Side-chain changes in a minibinder against a DUF1499 domain-containing protein

The target was a DUF1499 domain-containing protein from Verrucomicrobiota.

Target sequence: MSQTLEPCPNSPNCVSSQSRDPSHQIQPVRFSIASEKAWNTWKELIQAQRNLVTFDADRFHLKATFATPIFRFKDQVTCLLDQESRIIHVRSASNLGYWDLGVNRRRIEHLRSAFDQEIKIQHAH

Starting binder sequence: GSAKEIFINLVKLLIEFVKKGGKASKKDIKNYEKKYDKLLEEYEEVKKEDPKIEEILQFVADFILELVRLLFFLLSLQ

The predicted pose of the binder on its target:
């Protein structure tokens, strides 16, 4: 049972919430609601994303692959649910190449923002 | 901002990559990401003005992004 995400390679096309290197660092998804609801919300948001080609998830782990529309570059998102800390750890990295123009960072930042907004809507009821 | 201006600026960004070739530093990479982020902000403004252009601008942004990723991948093989 793995409790950690793969480290980022030395290329700028990877971000991870578990990285200590500022050039790879990104914020995790934090929540205060029930972990099952947070995890389901997170899975649904990823499943709705443009360019998703594969998606696998279980109770604590998620792996999703995205492909770019023209040259089919692959990016992989992996996530771990930490129920005790109420955190979803995230990693987004390109499978090939060197530089992604910040795509992996932008993907996670947009998803985290969408999660925070969706949780606010759910709490209003 | 207009669609023409965004397209021109995306082409200018590609030209900057060509000038640097394989000599782009971590600073250069960060600077190019800032320029690309600014163009995305301009894209959102143009989208409000003419939603019909959205698909064209998205394709151009994808194309430039993918060309840059391809260029740097090829250069990294040297």
């Amino acid at each position: 049972m793995s409790q950690t995400l793969e480290p980022c390679p030395n290329s700028p096309n990877c971000v991870s919430s578990q990285s200590r290197d500022p050039s790879h660092q990104i914020q995790p998804v934090r929540f205060s609601i029930a972990s099952e609801k947070a995890w389901n919300t997170w899975k649904e948001l990823i499943q709705a994303q443009r360019n998703l080609v594969t998606f696998d998830a279980d109770r604590f782990h998620l792996k999703a692959t995205f492909a770019t529309p023209i040259f089919r570059f692959k990016d992989q998102v992996t996530c771990l649910l930490d129920q005790e800390s109420r955190i979803i750890h995230v990693r987004s990295a390109s499978n090939l190449g060197y530089w992604d123009l910040g795509v992996n960072r932008r993907r996670i930042e947009h998803l985290r923002s969408a999660f925070d907004q969706e949780i606010k809507i759910q709490h209003a009821h | 901002g207009s669609a023409k201006e965004i397209f021109i600026n995306l082409v200018k960004l590609l030209i900057e990559f060509v000038k640097k070739g394989g000599k782009a530093s971590k600073k250069d990479i960060k600077n190019y990401e800032k320029k690309y982020d600014k163009l995305l902000e301009e894209y959102e403004e143009v989208k409000k003005e003419d939603p019909k252009i959205e698909e064209i601008l998205q394709f151009v942004a994808d194309f430039i992004l993918e060309l840059v990723r391809l260029l740097f991948f090829l250069l990294s093989l040297q």

All structures and effects on binding described here were computed predictions, plausible but not measured.

1. The predicted change in binding for I29R was an increase over the starting design. In the binder's second helix, I29 had rested against target W99; arginine kept that contact and also reached target P12. Its longer side chain may have covered more of the target's surface. This candidate became the reference, the design on which further mutations were made and judged.

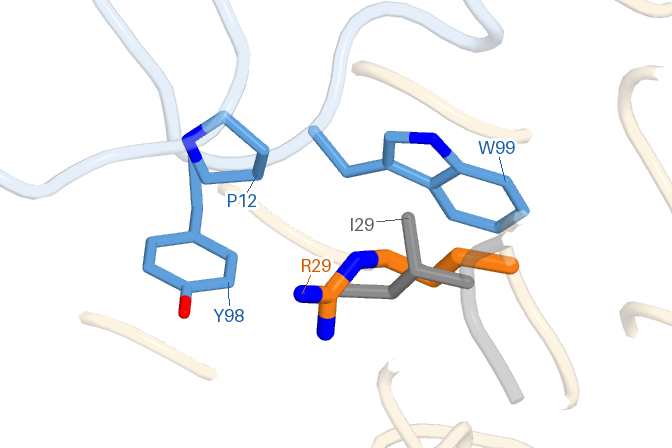
I29R beside target P12, Y98 and W99, with the old side chain in gray, the new one in orange and target residues in blue. Here and below, any dashes link polar atoms that lie close in one sampled model; the description keeps to bonds found in a majority of the models.

2. Relative to the reference, Y32R seemed to leave predicted complex formation unaffected. Tyrosine and arginine at this second-helix position both lay against target W99, suggesting that the contact did not require an aromatic ring. The binder kept Y32.

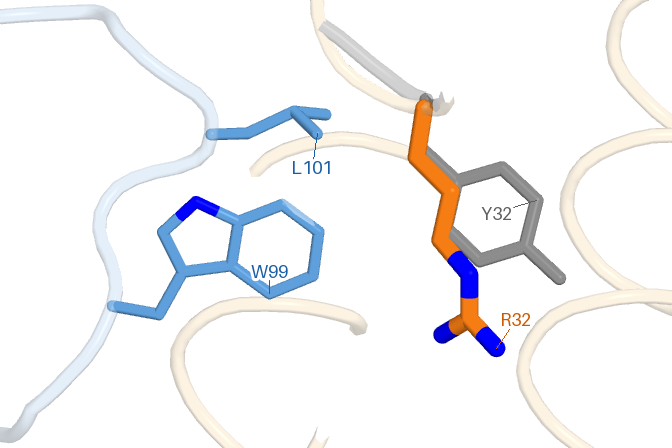
Y32R beside target W99 and L101.

3. With L65E, predicted binding improved greatly. In the third helix, leucine had touched target L101 and V103; glutamate gave up L101, kept V103 and formed a salt bridge with target R106. Binder R69 gained contact with V103 but came near the like-charged target R107, and binder L67 left target F71. A longer, more flexible side chain may have suited this site better than leucine, possibly helped by the charge pairing. This candidate became the reference.

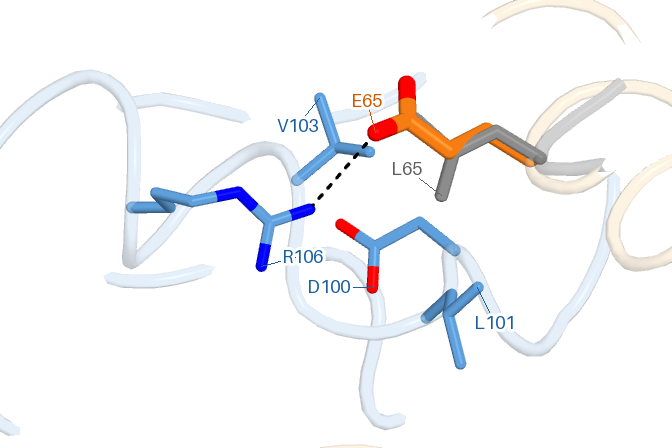
L65E among target D100, L101, V103 and R106.

4. Put simply, E66N was predicted to make the binder hold the target less tightly. From the third helix, E66 had hydrogen-bonded to target T68 and to the backbone of target I70 and F71. Asparagine kept the bonds to T68 and F71 but lost touch with I70 and target F73, probably because it was too short to span the site. The mutation was dropped.

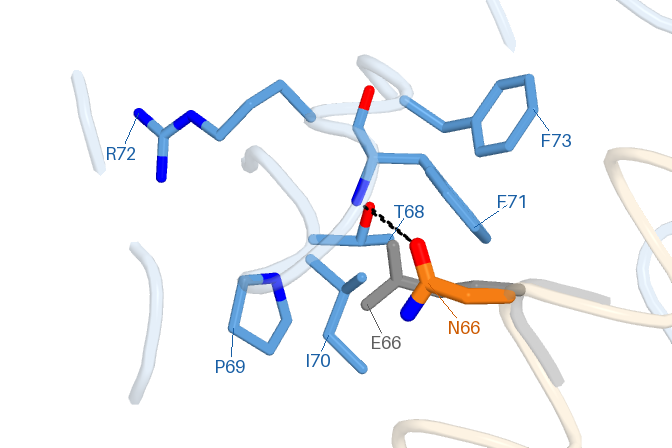
E66N beside the target segment from T68 to F73.

5. The binder with E33D underperformed the reference in predicted binding. In the second helix, E33 had hydrogen-bonded to target W99 while lying against W99, L101 and G102. Aspartate retained the bond but packed only against L101, so shortening the side chain apparently cost useful surface contact. Elsewhere, binder L67 regained target F71 and binder R69 lost target V103. E33 was retained.

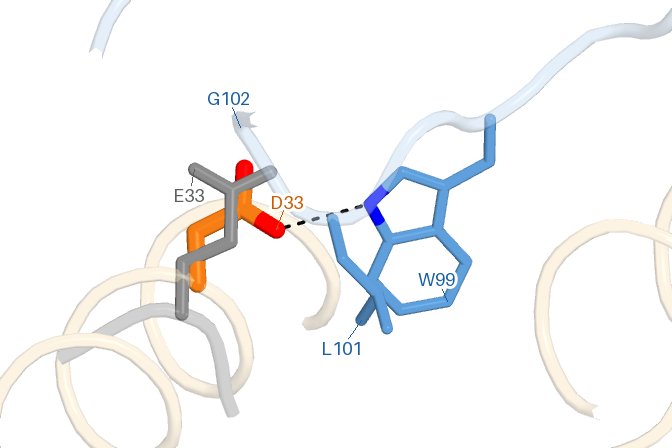
E33D beside target W99, L101 and G102.

6. For L40W, the computed change in binding was a large decrease. L40, in the second helix, had leaned on target R106. Tryptophan made no lasting contact with the target, and the salt bridge between binder E65 and R106 also disappeared. The bulky ring probably could not fit where leucine had, disturbing the arrangement around R106. The reference stayed as it was.

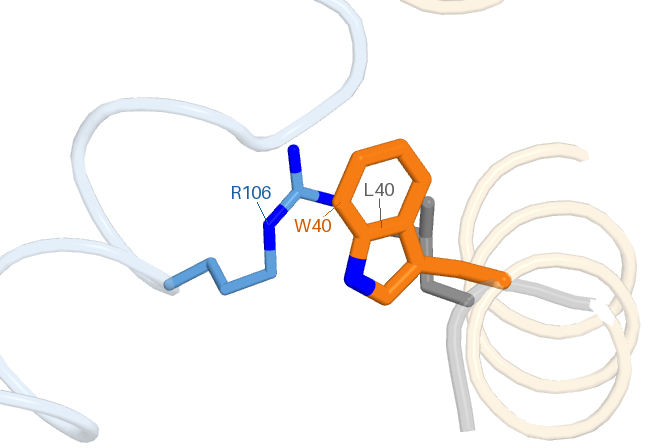
L40W shown with target R106.

7. Compared with the reference, E66F was predicted to disfavor complex formation. Phenylalanine still touched target I70, F71 and F73, but could not make glutamate's hydrogen bonds to target T68 and the neighboring backbone. Binder F59 also lost target I70, and binder L70 lost target F71 and F73. Despite its hydrophobic surroundings, the site appeared to need a polar group, and E66 stayed.

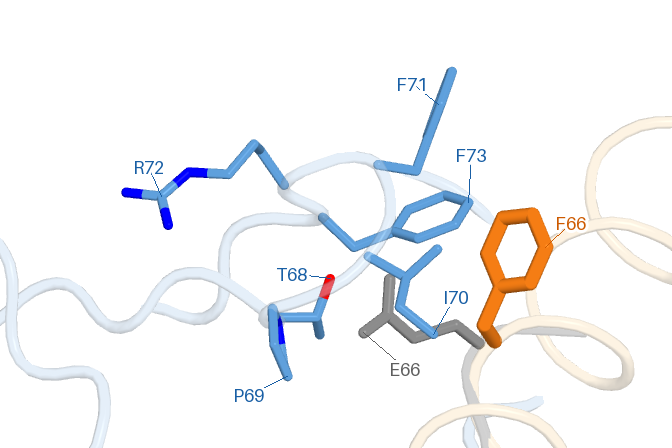
E66F with target T68, P69, I70, F71, R72 and F73.

8. With E33M, modelled binding weakened. Methionine preserved the packing against target W99, L101 and G102 and removed a negative charge near target D100, but lost the hydrogen bond to W99. Together with E33D, this suggested that the position needed both glutamate's reach and its ability to accept a hydrogen bond. The mutation was not kept.

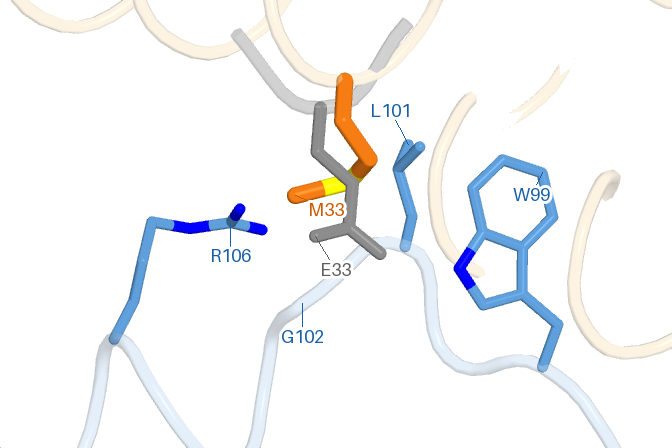
E33M among target W99, L101, G102 and R106.

9. In short, E66H loosened the binder's predicted hold on the target. Histidine kept the hydrogen bonds to target T68, I70 and F71 and even added contact with target P69. However, binder F59 and F63 both lost I70, and binder E65 lost its salt bridge with target R106. The ring may have satisfied its own partners at the expense of the surrounding fit. E66 again remained.

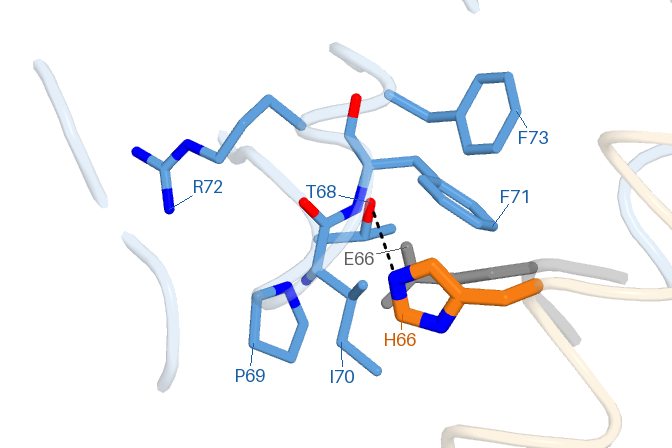
E66H alongside target residues T68 through F73.

10. The binder with Y43I was predicted to outbind the reference. Neither residue at this second-helix position made a persistent contact with the target. Elsewhere, binder E65 lost its salt bridge with target R106, and binder R69 lost contact with target V103. The contacts did not explain the gain, although it suggested that this salt bridge was dispensable. This candidate became the reference.

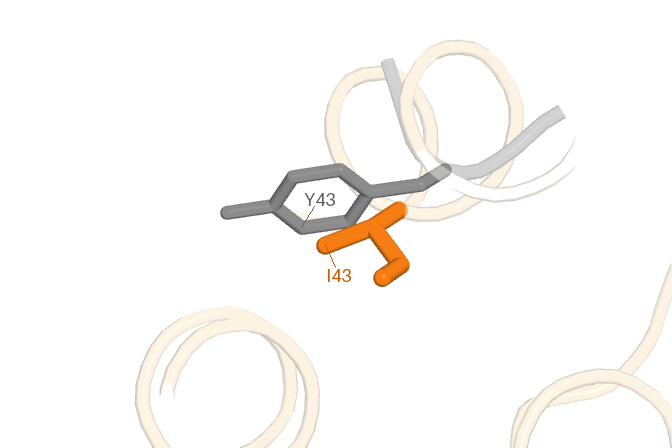
Y43I, with no target residue near enough to be drawn.

11. The predicted effect of F17I was an increase in binding. From the first helix, both phenylalanine and isoleucine touched target W99. Binder L67 regained target F71, while binder E33 lost a hydrogen bond to the backbone of target G102. The smaller side chain may have let the helices settle more comfortably around W99, though the contacts gave no clear cause. The mutation was carried forward into the reference.

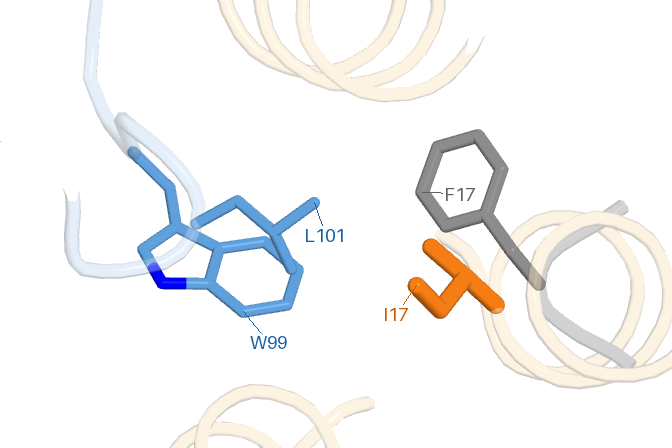
F17I beside target W99 and L101.

12. Relative to the reference, I17V appeared to make little difference to modelled complex formation. Isoleucine had rested against target W99, whereas the shorter valine only grazed it. Close contact from this position therefore seemed inessential, and the earlier gain may have come from shedding phenylalanine's bulk. The reference kept I17.

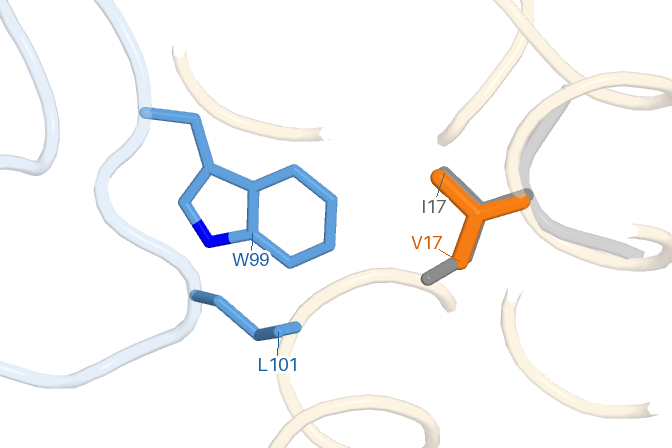
I17V shown with target W99 and L101.

13. With Y36F, predicted binding held about steady. Both rings, projecting from the second helix, lay against target L101 and R106, so the tyrosine hydroxyl apparently contributed little. Binder F72 lost contact with target Y98 at no evident cost. Y36 was retained.

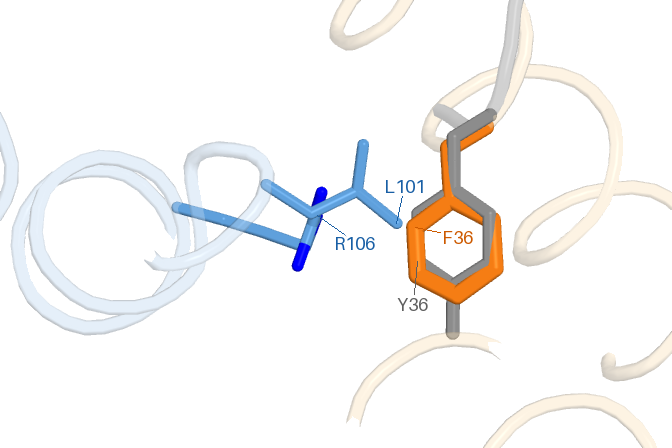
Y36F beside target L101 and R106.

14. Put simply, D62Q was predicted to leave the binder sticking about as tightly as before. In the third helix, D62 had formed a salt bridge with target R50 and touched target P69; glutamine kept only the P69 contact. The charge pair may have been worth little, as often happens when water competes for both partners. The reference was unchanged.

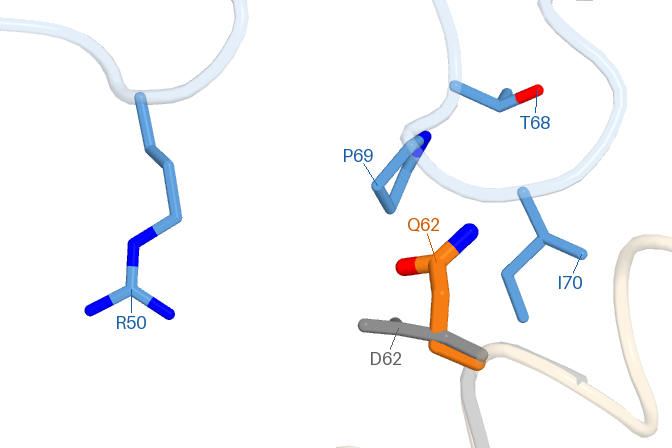
D62Q among target R50, T68, P69 and I70.

15. The binder with E65M roughly matched the reference in computed binding. By this stage, E65 touched only target V103; methionine reached target T68 and L101 as well. Binder R69 was no longer close to target R107, and binder F72 lost target Y98. Because an uncharged residue served about as well, glutamate's advantage over leucine may have owed more to shape and flexibility than to charge. E65 stayed.

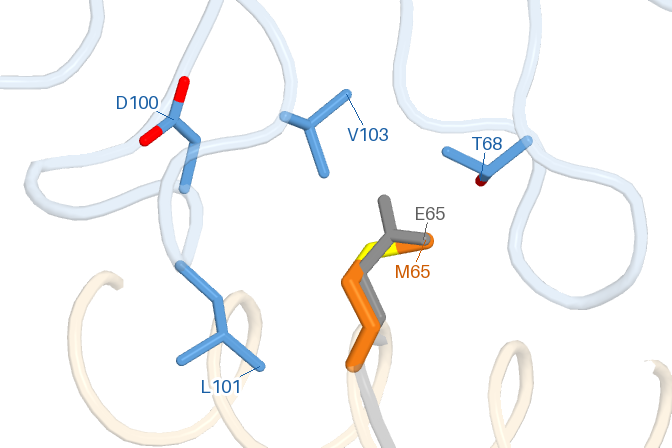
E65M among target T68, D100, L101 and V103.

16. For L40V, the predicted change in binding was essentially none. Valine maintained leucine's contact with target R106, and binder D37 gained packing against the same arginine, while binder L70 lost target F73 and binder F72 lost target Y98. The position thus appeared to tolerate a smaller aliphatic residue far better than the bulk of tryptophan. L40 was kept.

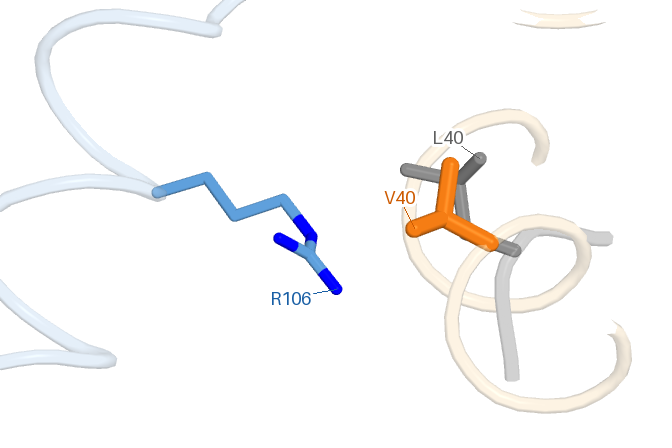
L40V beside target R106.

17. Against the reference, K26T seemed neither to favor nor to disfavor predicted complex formation. In the second helix, K26 had only brushed target S23, and threonine made no consistent contact. The position probably lay too far toward the edge of the interface to matter, and the mutation was not adopted.

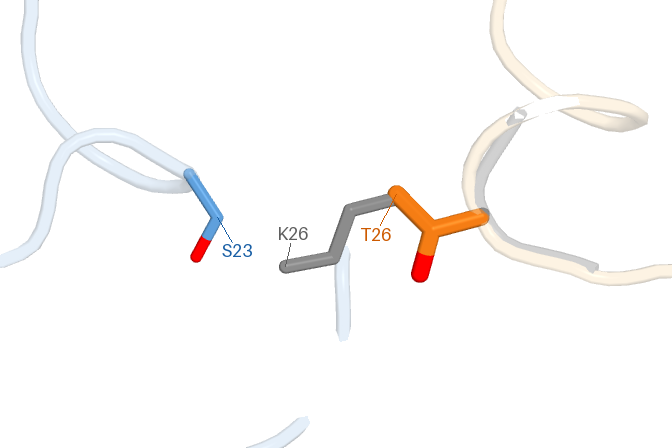
K26T shown with target S23.

The best design overall was candidate 11, which carried F17I/I29R/Y43I/L65E. It was predicted to bind far better than the starting design, and its interface was modelled with confidence.

Final binder sequence: GSAKEIFINLVKLLIEIVKKGGKASKKDRKNYEKKYDKLLEEIEEVKKEDPKIEEILQFVADFIEELVRLLFFLLSLQ

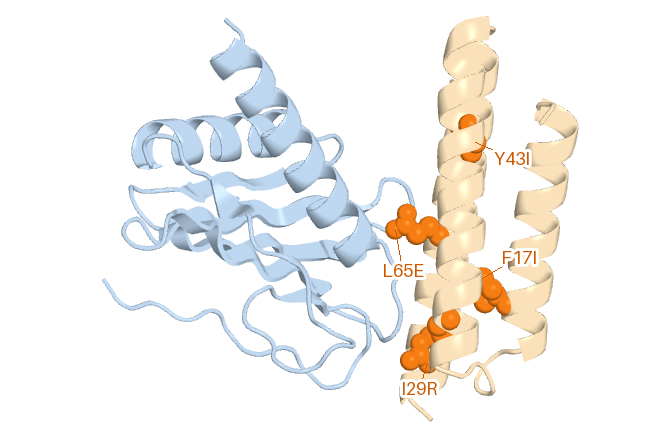
The whole final complex, with the target in pale blue, the binder in pale orange and the side chains of F17I/I29R/Y43I/L65E as orange spheres.

Taken together, the predictions favored a binder that surrounded target W99 and L101 while hydrogen-bonding to the target segment from T68 to F71. Binder I17, R29, Y32, E33, V68 and F72 gathered around W99, with a compact branched residue preferred at position 17 and arginine preferred to isoleucine at 29. Glutamate was the best residue tried at both 33 and 66, apparently because it combined reach, hydrogen bonding and a slim shape. Binder F59, F63, L67, L70 and F73 supplied hydrophobic contacts, and binder D37 and R69 paired with target R106 and D75, respectively, although none of these was tested by mutation.

Near target V103 and R106, the predictions favored a flexible glutamate or methionine at binder position 65 and a modest aliphatic residue at 40, and accepted tyrosine or phenylalanine at 36. Away from the target, isoleucine was preferred to tyrosine at 43, while the charges at 26 and 62 seemed to matter little. The choices to avoid for predicted binding were tryptophan at 40, leucine at 65, a shorter or nonpolar side chain at 33, and a shorter or ring-bearing one at 66.